Mutating an antibody Fv against an acylphosphatase

The target was the acylphosphatase of Anaerosacchariphilus polymeriproducens.

Target sequence: MFWGKFKDFLLIGKSETINLPIFSETKIIRKSISFEGQVQNVGFRMETKLLAEKLGLTGKAINLYDGTVFVELQGTQEKIDFLITCLYQVRRIEITNYTINDLPLVEDEVSFIIR

Starting Fv, numbered sequentially along each chain: VH: QVQLVQSGAEVKKPGSSVKVSCKASGGSIYHIAVGWVRQAPGQGLEWVGSVVPALSSINYARKFQGRVTITADKSSNIAYMELTSLRFEDTAVYYCARSWIPFDPSGNILGNYDIDVWGQGTTVTVSS VL: QSALTQPPSASGSPGQSVTISCTGTYNDIGRYDLVSWYQQHAGKVPKLMIFEVSERPSGVPDRFSGSKSGNTASLTVSGLQAEDEADYYCSSLDVSLSEIVFGGGTKLTVL

Folding the sequences together gives this model.
């Protein structure tokens, strides 16, 4: 579901490299991330899916009964960090803390899904 | 709700340097843009530069290039702005602030954006 | 000297509307919707009033509105109140320089 002002996440083109992240890493890893704060019912999982698709990350996002959002992401560390940083930029989302753990890779995962 | 608390006022001589600190509470500085804006007495606002620690992204206004260094320490949750070769016209209130980060459709960072959380300001006076 | 041009002053009586202009170029105002407006009372830190041309942060009353046309952004303050007396700064991202730029400021007086 697309949330009203997805343009809070507005991305504007610029080719200058000194002010932009350079995605140069190639090592594929998998992480689980538990996000705390105002993260449910604010479009968190859909924003995460859209970001993951733009970055070529795969995995899943699930709301848990304790009010957290549980996310698994597979890709490079720098893209995972970029995704998390982008979620901090979504004005209706308030991340107060997250915890991150290593996971084994999932072979042949091709998409990011919301549960 | 991130809160930003800055170091105290400084009186400096021309040619010296100053390092202003900005401690965040209520959230980590790692994933936000920490910007620096100054205001000389009776003057308008002027952007100095910014850092996004998680992305290793640092931007300086051209006016300050070569004299300013902006850093952040994730473990202490403190950002710093150091300005060297001080001049009388560097007398100002220096604010740290959380800024937003615009991204293009491909996810590239374009720079800093608007500023929604401000530190209390640090007065730097350059005087002989 | 400021990259963005604002009138140095503006005024209105209580209950009236005042519009403050902010003129730049294609590369700072015209190309993208990144204009912000800040209110600063004397001796206080600035406060974000408008972002993305026309959006209000939570807690900013809807009598503050923003718009733009071409390379000129506008802040309109309707139903003027005494507490609206302050300095107002526009700001945007100059995408050619990758810098945040500010207007010179407008002192709003409530008569």
């Amino acid at each position: 579901m697309f949330w009203g002002k997805f343009k809070d996440f507005l991305l504007i083109g610029k080719s200058e490299t000194i002010n932009l992240p350079i995605f140069s890493e190639t090592k594929i890893i998998r992480k689980s991330i538990s996000f705390e704060g105002q993260v449910q019912n604010v479009g968190f999982r859909m924003e995460t899916k859209l970001l993951a698709e733009k970055l070529g990350l795969t995995g899943k996002a699930i709301n848990l009964y304790d009010g957290t959002v549980f996310v698994e992401l597979q890709g490079t560390q720098e893209k995972i960090d970029f995704l998390i940083t982008c979620l901090y930029q979504v004005r209706r989302i308030e991340i107060t803390n997250y915890t991150i753990n290593d996971l084994p890779l999932v072979e042949d995962e091709v998409s990011f899904i919301i549960r | 709700q991130v809160q930003l608390v800055q170091s105290g006022a400084e009186v400096k001589k021309p040619g010296s340097s100053v390092k202003v600190s900005c401690k965040a509470s209520g959230g980590s500085i790692y994933h936000i843009a920490v910007g620096w804006v100054r205001q000389a007495p009776g003057q308008g606002l002027e952007w100095v530069g910014s850092v996004v620690p998680a992305l290793s992204s640092i931007n300086y206004a051209r006016k300050f290039q070569g004299r300013v260094t902006i850093t952040a320490d994730k473990s202490s949750n403190i950002a710093y702005m150091e300005l060297t070769s001080l001049r009388f016209e560097d007398t100002a209130v220096y604010y740290c602030a959380r800024s937003w980060i615009p991204f293009d459709p491909s996810g590239n960072i374009l720079g800093n954006y608007d500023i929604d959380v401000w530190g209390q300001g640090t007065t730097v006076t350059v005087s002989s | 000297q400021s990259a963005l041009t604002q009138p140095p002053s503006a005024s209105g009586s209580p209950g009236q509307s005042v519009t403050i202009s902010c003129t730049g170029t294609y590369n700072d105002i015209g190309r993208y919707d990144l204009v912000s407006w800040y209110q600063q009372h004397a001796g206080k830190v600035p406060k974000l009033m408008i972002f993305e041309v026309s959006e209000r942060p939570s807690g900013v009353p809807d009598r503050f509105s923003g718009s733009k046309s071409g390379n000129t952004a506008s802040l309109t303050v309707s139903g003027l109140q005494a507490e609206d007396e302050a300095d107002y700064y526009c700001s945007s991202l100059d995408v050619s320089l990758s810098e945040i730029v500010f207007g010179g400021g407008t002192k709003l007086t409530v008569l």

All structures and binding outcomes here were predicted by computation, and none was measured.

The first mutant combined heavy H31Y in CDR-H1 with heavy N112L in CDR-H3. H31 had packed against target I84, T85, Y88 and Y98 and made hydrogen bonds to T85, Y98 and, through its backbone, Q89, while N112 had no steady contact. Predicted affinity rose, and both mutations were kept. In a shifted pose, Y31 hydrogen-bonded to target D81 and packed against D81, I84, Y88, Y98 and I100, and heavy S28 and I32 also met Y88. The larger ring may have covered this mostly hydrophobic patch better, although L112, which made no steady contact, could have contributed indirectly.

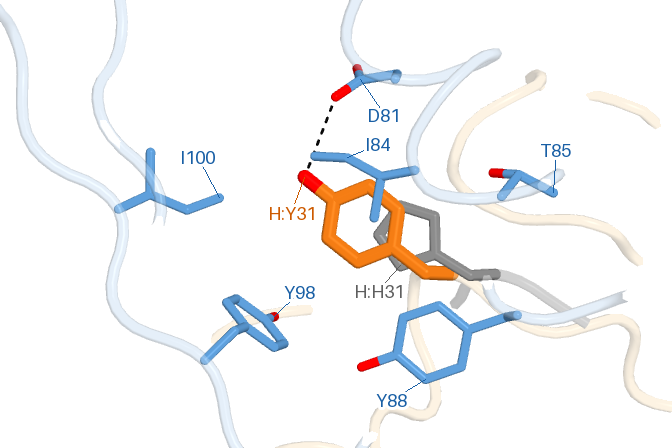
Heavy H31Y is shown near target D81, I84, Y88 and Y98, with the old side chain gray, the new one orange and target residues blue. Only one of the repeated predictions is pictured each time, with dashes for its possible hydrogen bonds; the discussion ignores those that don't recur across predictions.

Heavy G26F added a ring where CDR-H1 had only grazed target I95 and T96. Predicted affinity was about unchanged, and G26 stayed. The phenylalanine packed against T96, a contact that apparently offered little.

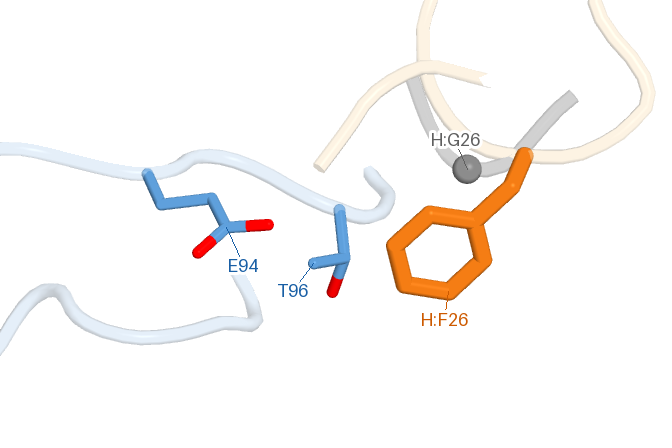
Heavy G26F is shown beside target E94 and T96.

Heavy Y30N, Y31H, W100Y and I101F were then made together. Y30 had brushed target D81, Y31 had covered the patch around Y88, and W100 and I101 had packed against Q89, with W100 also touching R91. The mutant was a far poorer predicted binder and was discarded. No reliable pose emerged, so the loss could not be traced to one mutation.

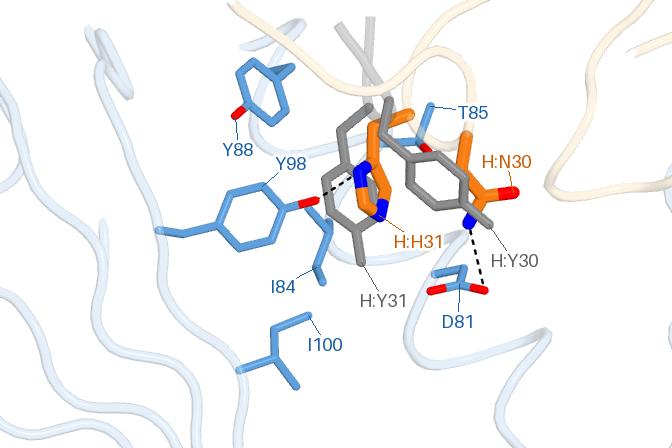
Heavy Y31H and Y30N are shown near target D81, I84, Y88 and Y98.

Heavy Y31F removed the hydroxyl that had bonded to target D81. The change was computed to be neutral, and tyrosine was retained. F31 lost the hydrogen bond but packed against the same residues, suggesting that the ring mattered more than the hydroxyl.

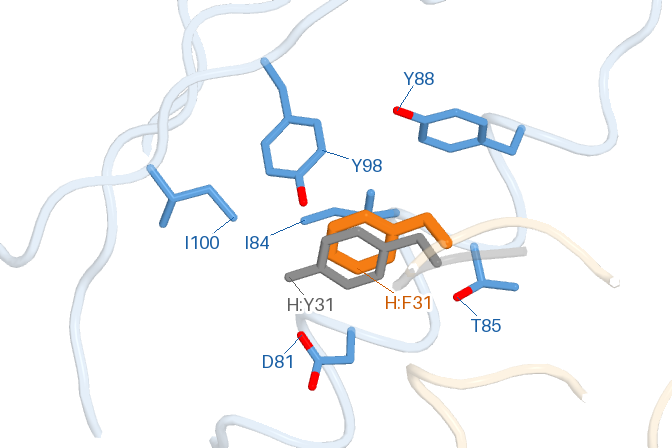
Heavy Y31F is shown with target D81, I84, Y88, Y98 and I100.

In CDR-H2, heavy L55P replaced a leucine that had rested on target F82 and T85. This was expected to reduce affinity, and L55 stayed. The pose shifted, and proline touched target P21 and F82 but no longer T85, while heavy Y31 lost target I100. The short, rigid residue probably fitted the helix surface less well.

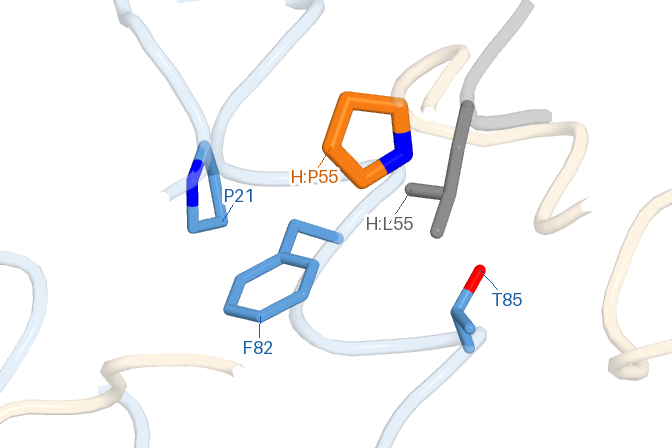
Heavy L55P is shown with target P21, F82 and T85.

Heavy S28G removed a side chain that had lain against target Y88. The mutant was expected to be a stronger binder and became the best design so far. G28 made no steady contact, but heavy Y31 gained one with target T85. A more flexible CDR-H1 may have let the tyrosine settle closer.

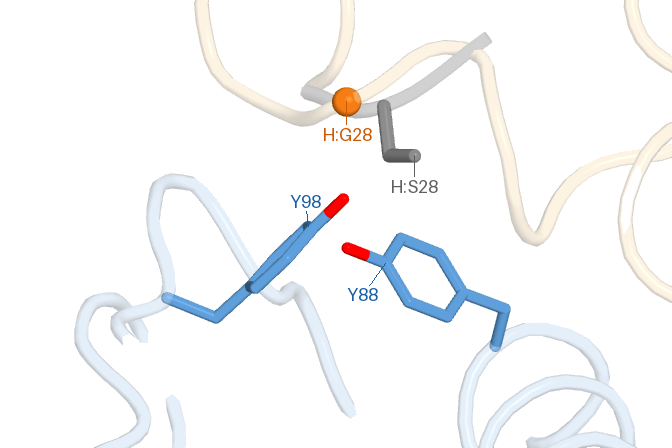
Heavy S28G is shown near target Y88 and Y98.

The next mutant carried heavy F103D and P105L in CDR-H3, where F103 had packed against target F82 and the P105 backbone had bonded to target N19. Predicted affinity fell sharply, and neither was kept. The complex could not be modelled with confidence. Placing a charge on a hydrophobic surface was a plausible cause, but losing the proline might also have disturbed the loop.

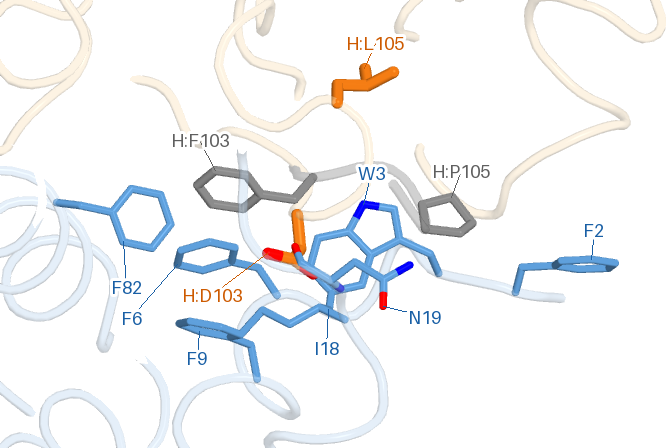
Heavy F103D and P105L are laid onto the earlier design's pose, near target F6, F9, N19 and F82.

Heavy I32D put a carboxylate in place of an isoleucine that had packed against target Y88. It was computed to be unfavorable and was dropped. The aspartate still met Y88 in a shifted pose, but a charged group likely suited the aromatic ring less well than a hydrocarbon did.

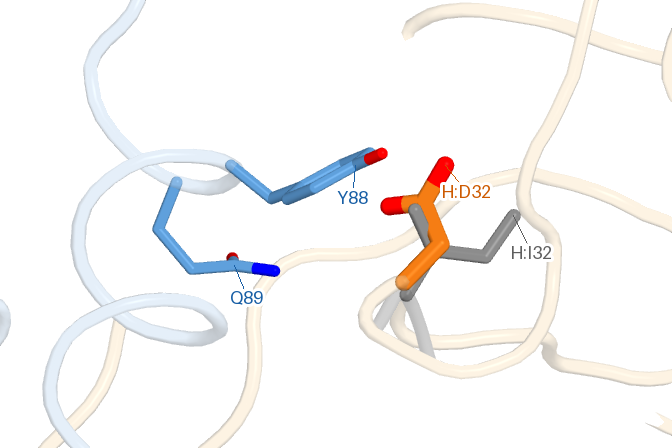
Heavy I32D is shown beside target Y88 and Q89.

Heavy Y31D, P102L and S106G were combined with light D33A. Of the old residues, only Y31 had been firmly engaged, spanning target D81 to I100; S106 had skimmed target N19 to P21, and the others had no steady contact. The mutant was expected to be a much weaker binder and was set aside. It had no dependable pose. Trading the ring for a negative charge near target D81 was the likeliest cause, though it was not tested alone.

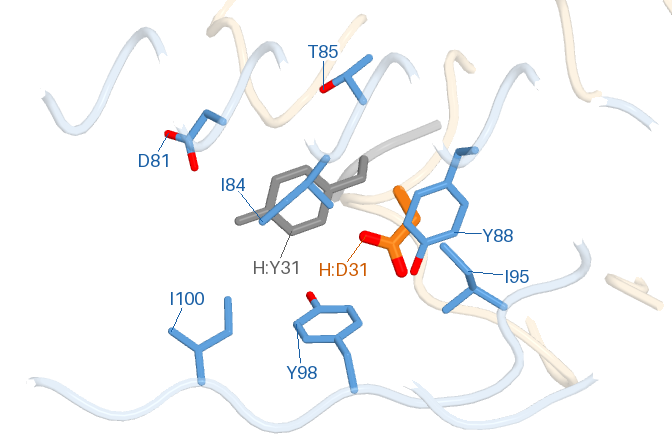
Heavy Y31D is laid onto the earlier design's pose, near target D81, I84, Y88 and Y98.

Another mutant brought together heavy G26T, Y31V, I32L and S106L. Y31 and I32 had both packed against target Y88, whereas G26 and S106 had touched the target only lightly. Predicted affinity dropped steeply, and all were rejected. In the shifted pose V31 reached only Y88, the other new residues made no steady contact, and heavy Y30 moved onto target D81 and I84. Valine was probably too small to replace the ring, although the other mutations may have added to the loss.

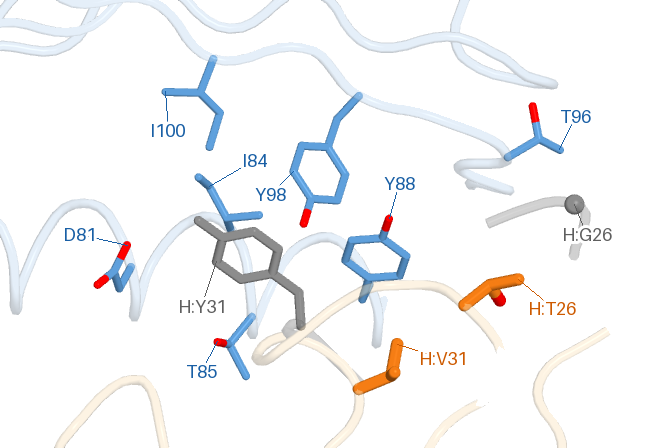
Heavy Y31V and G26T are shown with target D81, I84, Y88, T96 and Y98.

Heavy P105F altered the proline whose backbone had bonded to target N19. The mutant was an equally good predicted binder, and P105 remained. F105 packed against target P21, but the backbone bonds from heavy positions 105 and 107 to N19 disappeared, so gain and loss may have cancelled.

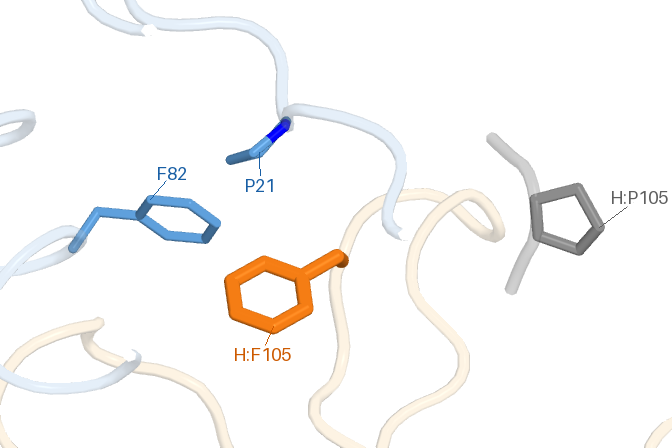
Heavy P105F is shown near target P21 and F82, with the old binder laid onto the new pose.

Heavy G27R replaced a glycine that had shared a backbone hydrogen bond with target T96. Predicted affinity held about level, and glycine stayed. R27 instead packed against target N97 and Y98 and hydrogen-bonded to Y98, while heavy G107 lost its bond to target N19. One way of holding this strand seemed as good as the other.

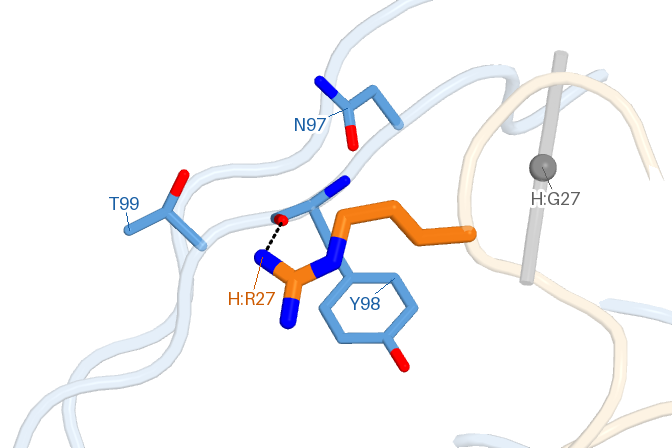
Heavy G27R is shown along target N97, Y98 and T99, with the old binder laid onto the new pose.

Heavy Y113G removed a CDR-H3 ring that had made no steady target contact. It was expected to enhance affinity and was carried forward. Glycine made no contact either, but the pose shifted and light E52 formed a salt bridge with target R91, while heavy W100 lost target V90 and heavy P105 lost target N19. Removing the bulk may have helped the light chain approach the arginine.

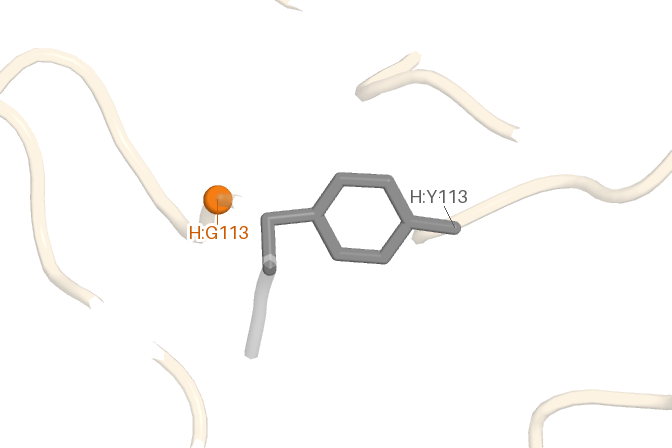
Heavy Y113G is shown, with no target residue close enough to be drawn.

Heavy G28S, W100Y and P102L were next joined with light R31K. Only W100 had held steady contacts, with target Q89 and R91. The combination was computed to be favorable and became the best design so far. The pose shifted, Y100 kept both contacts, the restored S28 met target Y88, and heavy P105 regained target N19; L102 and K31 made no steady contact. No mutation could be credited alone. W100Y and P102L had each appeared in a much poorer predicted binder, which showed how a group's outcome can hide what its members tolerate.

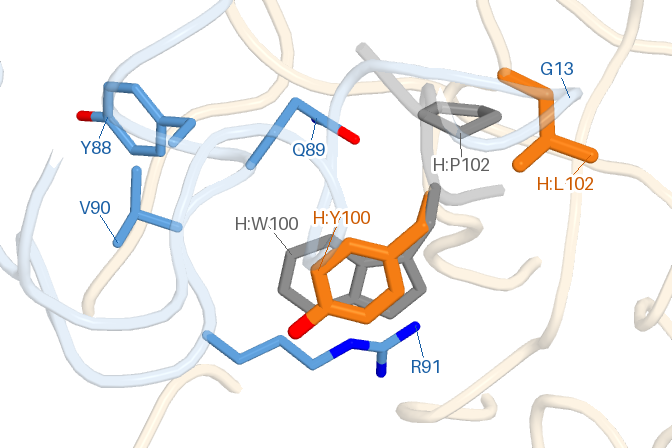
Heavy W100Y and P102L are shown near target G13, Q89, V90 and R91.

Heavy I101F, L102Y, N108R and D114S all fell within CDR-H3. I101 had packed against and backbone-bonded to target Q89, D114 had formed a salt bridge with target R91, N108 had grazed target P21, and L102 had no steady contact. The mutant was a poorer predicted binder and was not kept. F101 added target T85, Y102 reached target L10 and I12, and R108 brushed target N19, but S114 offered R91 only a hydrogen bond. Losing the charge pair may have outweighed the added packing.

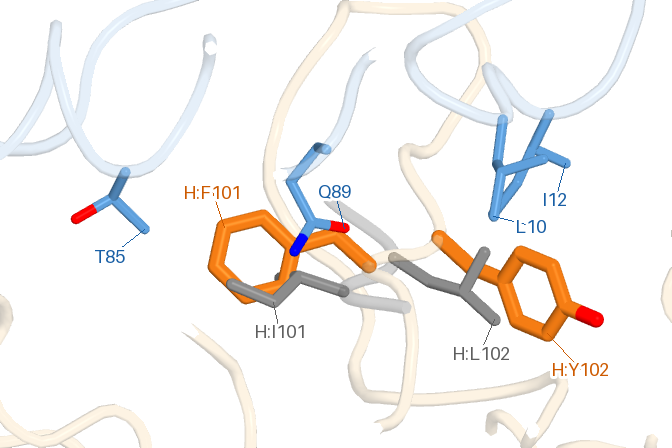
Heavy I101F and L102Y are shown with target L10, I12, T85 and Q89.

Heavy G26T, A54H and I101Y were paired with light E52I. G26 and A54 had made only glancing contacts, I101 had held target Q89, and E52 had bridged to target R91. The set was expected to reduce affinity greatly and was discarded. The pose shifted, and both the E52 salt bridge and the backbone bond to Q89 vanished. H54 and Y101 pressed onto target T85, while heavy L55 lost F82 and T85. Crowding at the helix and the lost charge could each have been responsible.

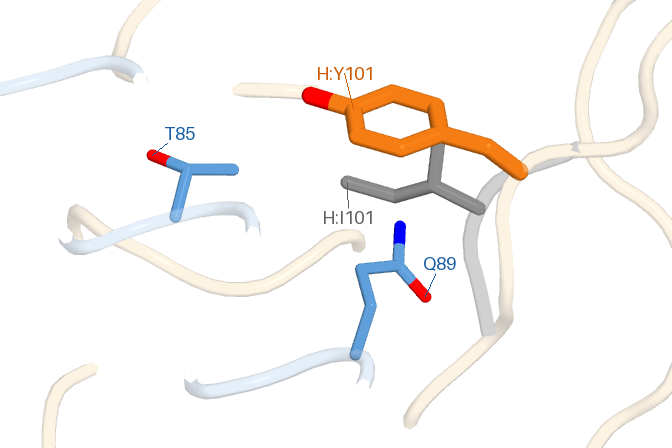
Heavy I101Y is shown with target T85 and Q89.

Heavy I101S shortened the side chain at the residue that had packed against and bonded to target Q89. Predicted affinity fell, and isoleucine was retained. Serine hardly reached Q89, and in the shifted pose heavy G27 lost target T96 and heavy F103 lost target F82. The isoleucine had probably helped to seat CDR-H3.

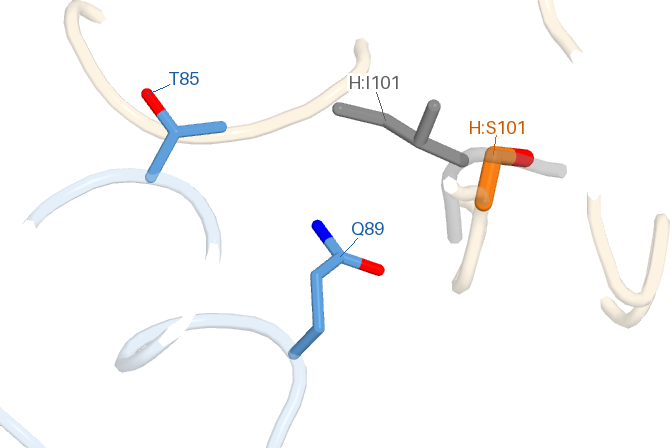
Heavy I101S is shown beside target T85 and Q89.

The best design overall carried heavy H31Y, W100Y, P102L, N112L and Y113G and light R31K, with heavy position 28 back at serine. It had a confidently modelled interface and was expected to be a far stronger binder than the starting Fv.

Final sequence: VH: QVQLVQSGAEVKKPGSSVKVSCKASGGSIYYIAVGWVRQAPGQGLEWVGSVVPALSSINYARKFQGRVTITADKSSNIAYMELTSLRFEDTAVYYCARSYILFDPSGNILGLGDIDVWGQGTTVTVSS VL: QSALTQPPSASGSPGQSVTISCTGTYNDIGKYDLVSWYQQHAGKVPKLMIFEVSERPSGVPDRFSGSKSGNTASLTVSGLQAEDEADYYCSSLDVSLSEIVFGGGTKLTVL

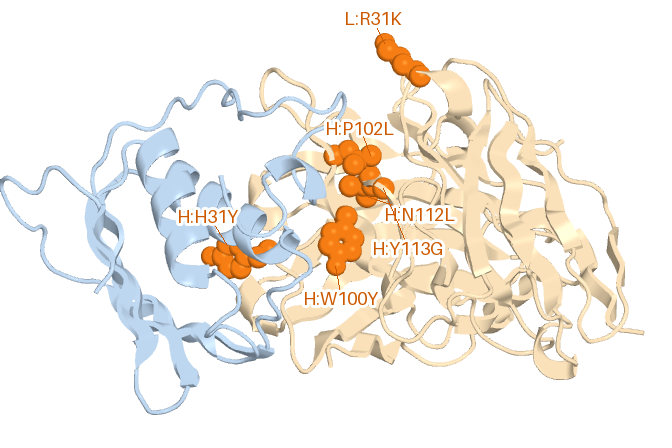
The final complex is shown with the target pale blue, the binder pale orange and side chains that differ from the start as orange spheres.

For this target, the predictions favored a six-membered aromatic ring, tyrosine or phenylalanine, at heavy 31, covering target D81, I84, Y88 and Y98. They favored hydrophobic side chains along the same helix, with heavy I32 on Y88, L55 on F82 and T85, I101 on Q89 and F103 on F82. Target R91 was best served by an aromatic residue at heavy 100 and carboxylates at heavy 114 and light 52, though these were changed only in groups. Glycine was preferred to tyrosine at heavy 113, away from the target.

The predictions argued against aspartate at heavy 32, proline at heavy 55 and serine at heavy 101. Less directly, they argued against small or charged residues at heavy 31, a charge at heavy 103 and removal of the salt bridges to target R91. Larger side chains at heavy 26, 27 and 105 made new contacts but brought no predicted gain.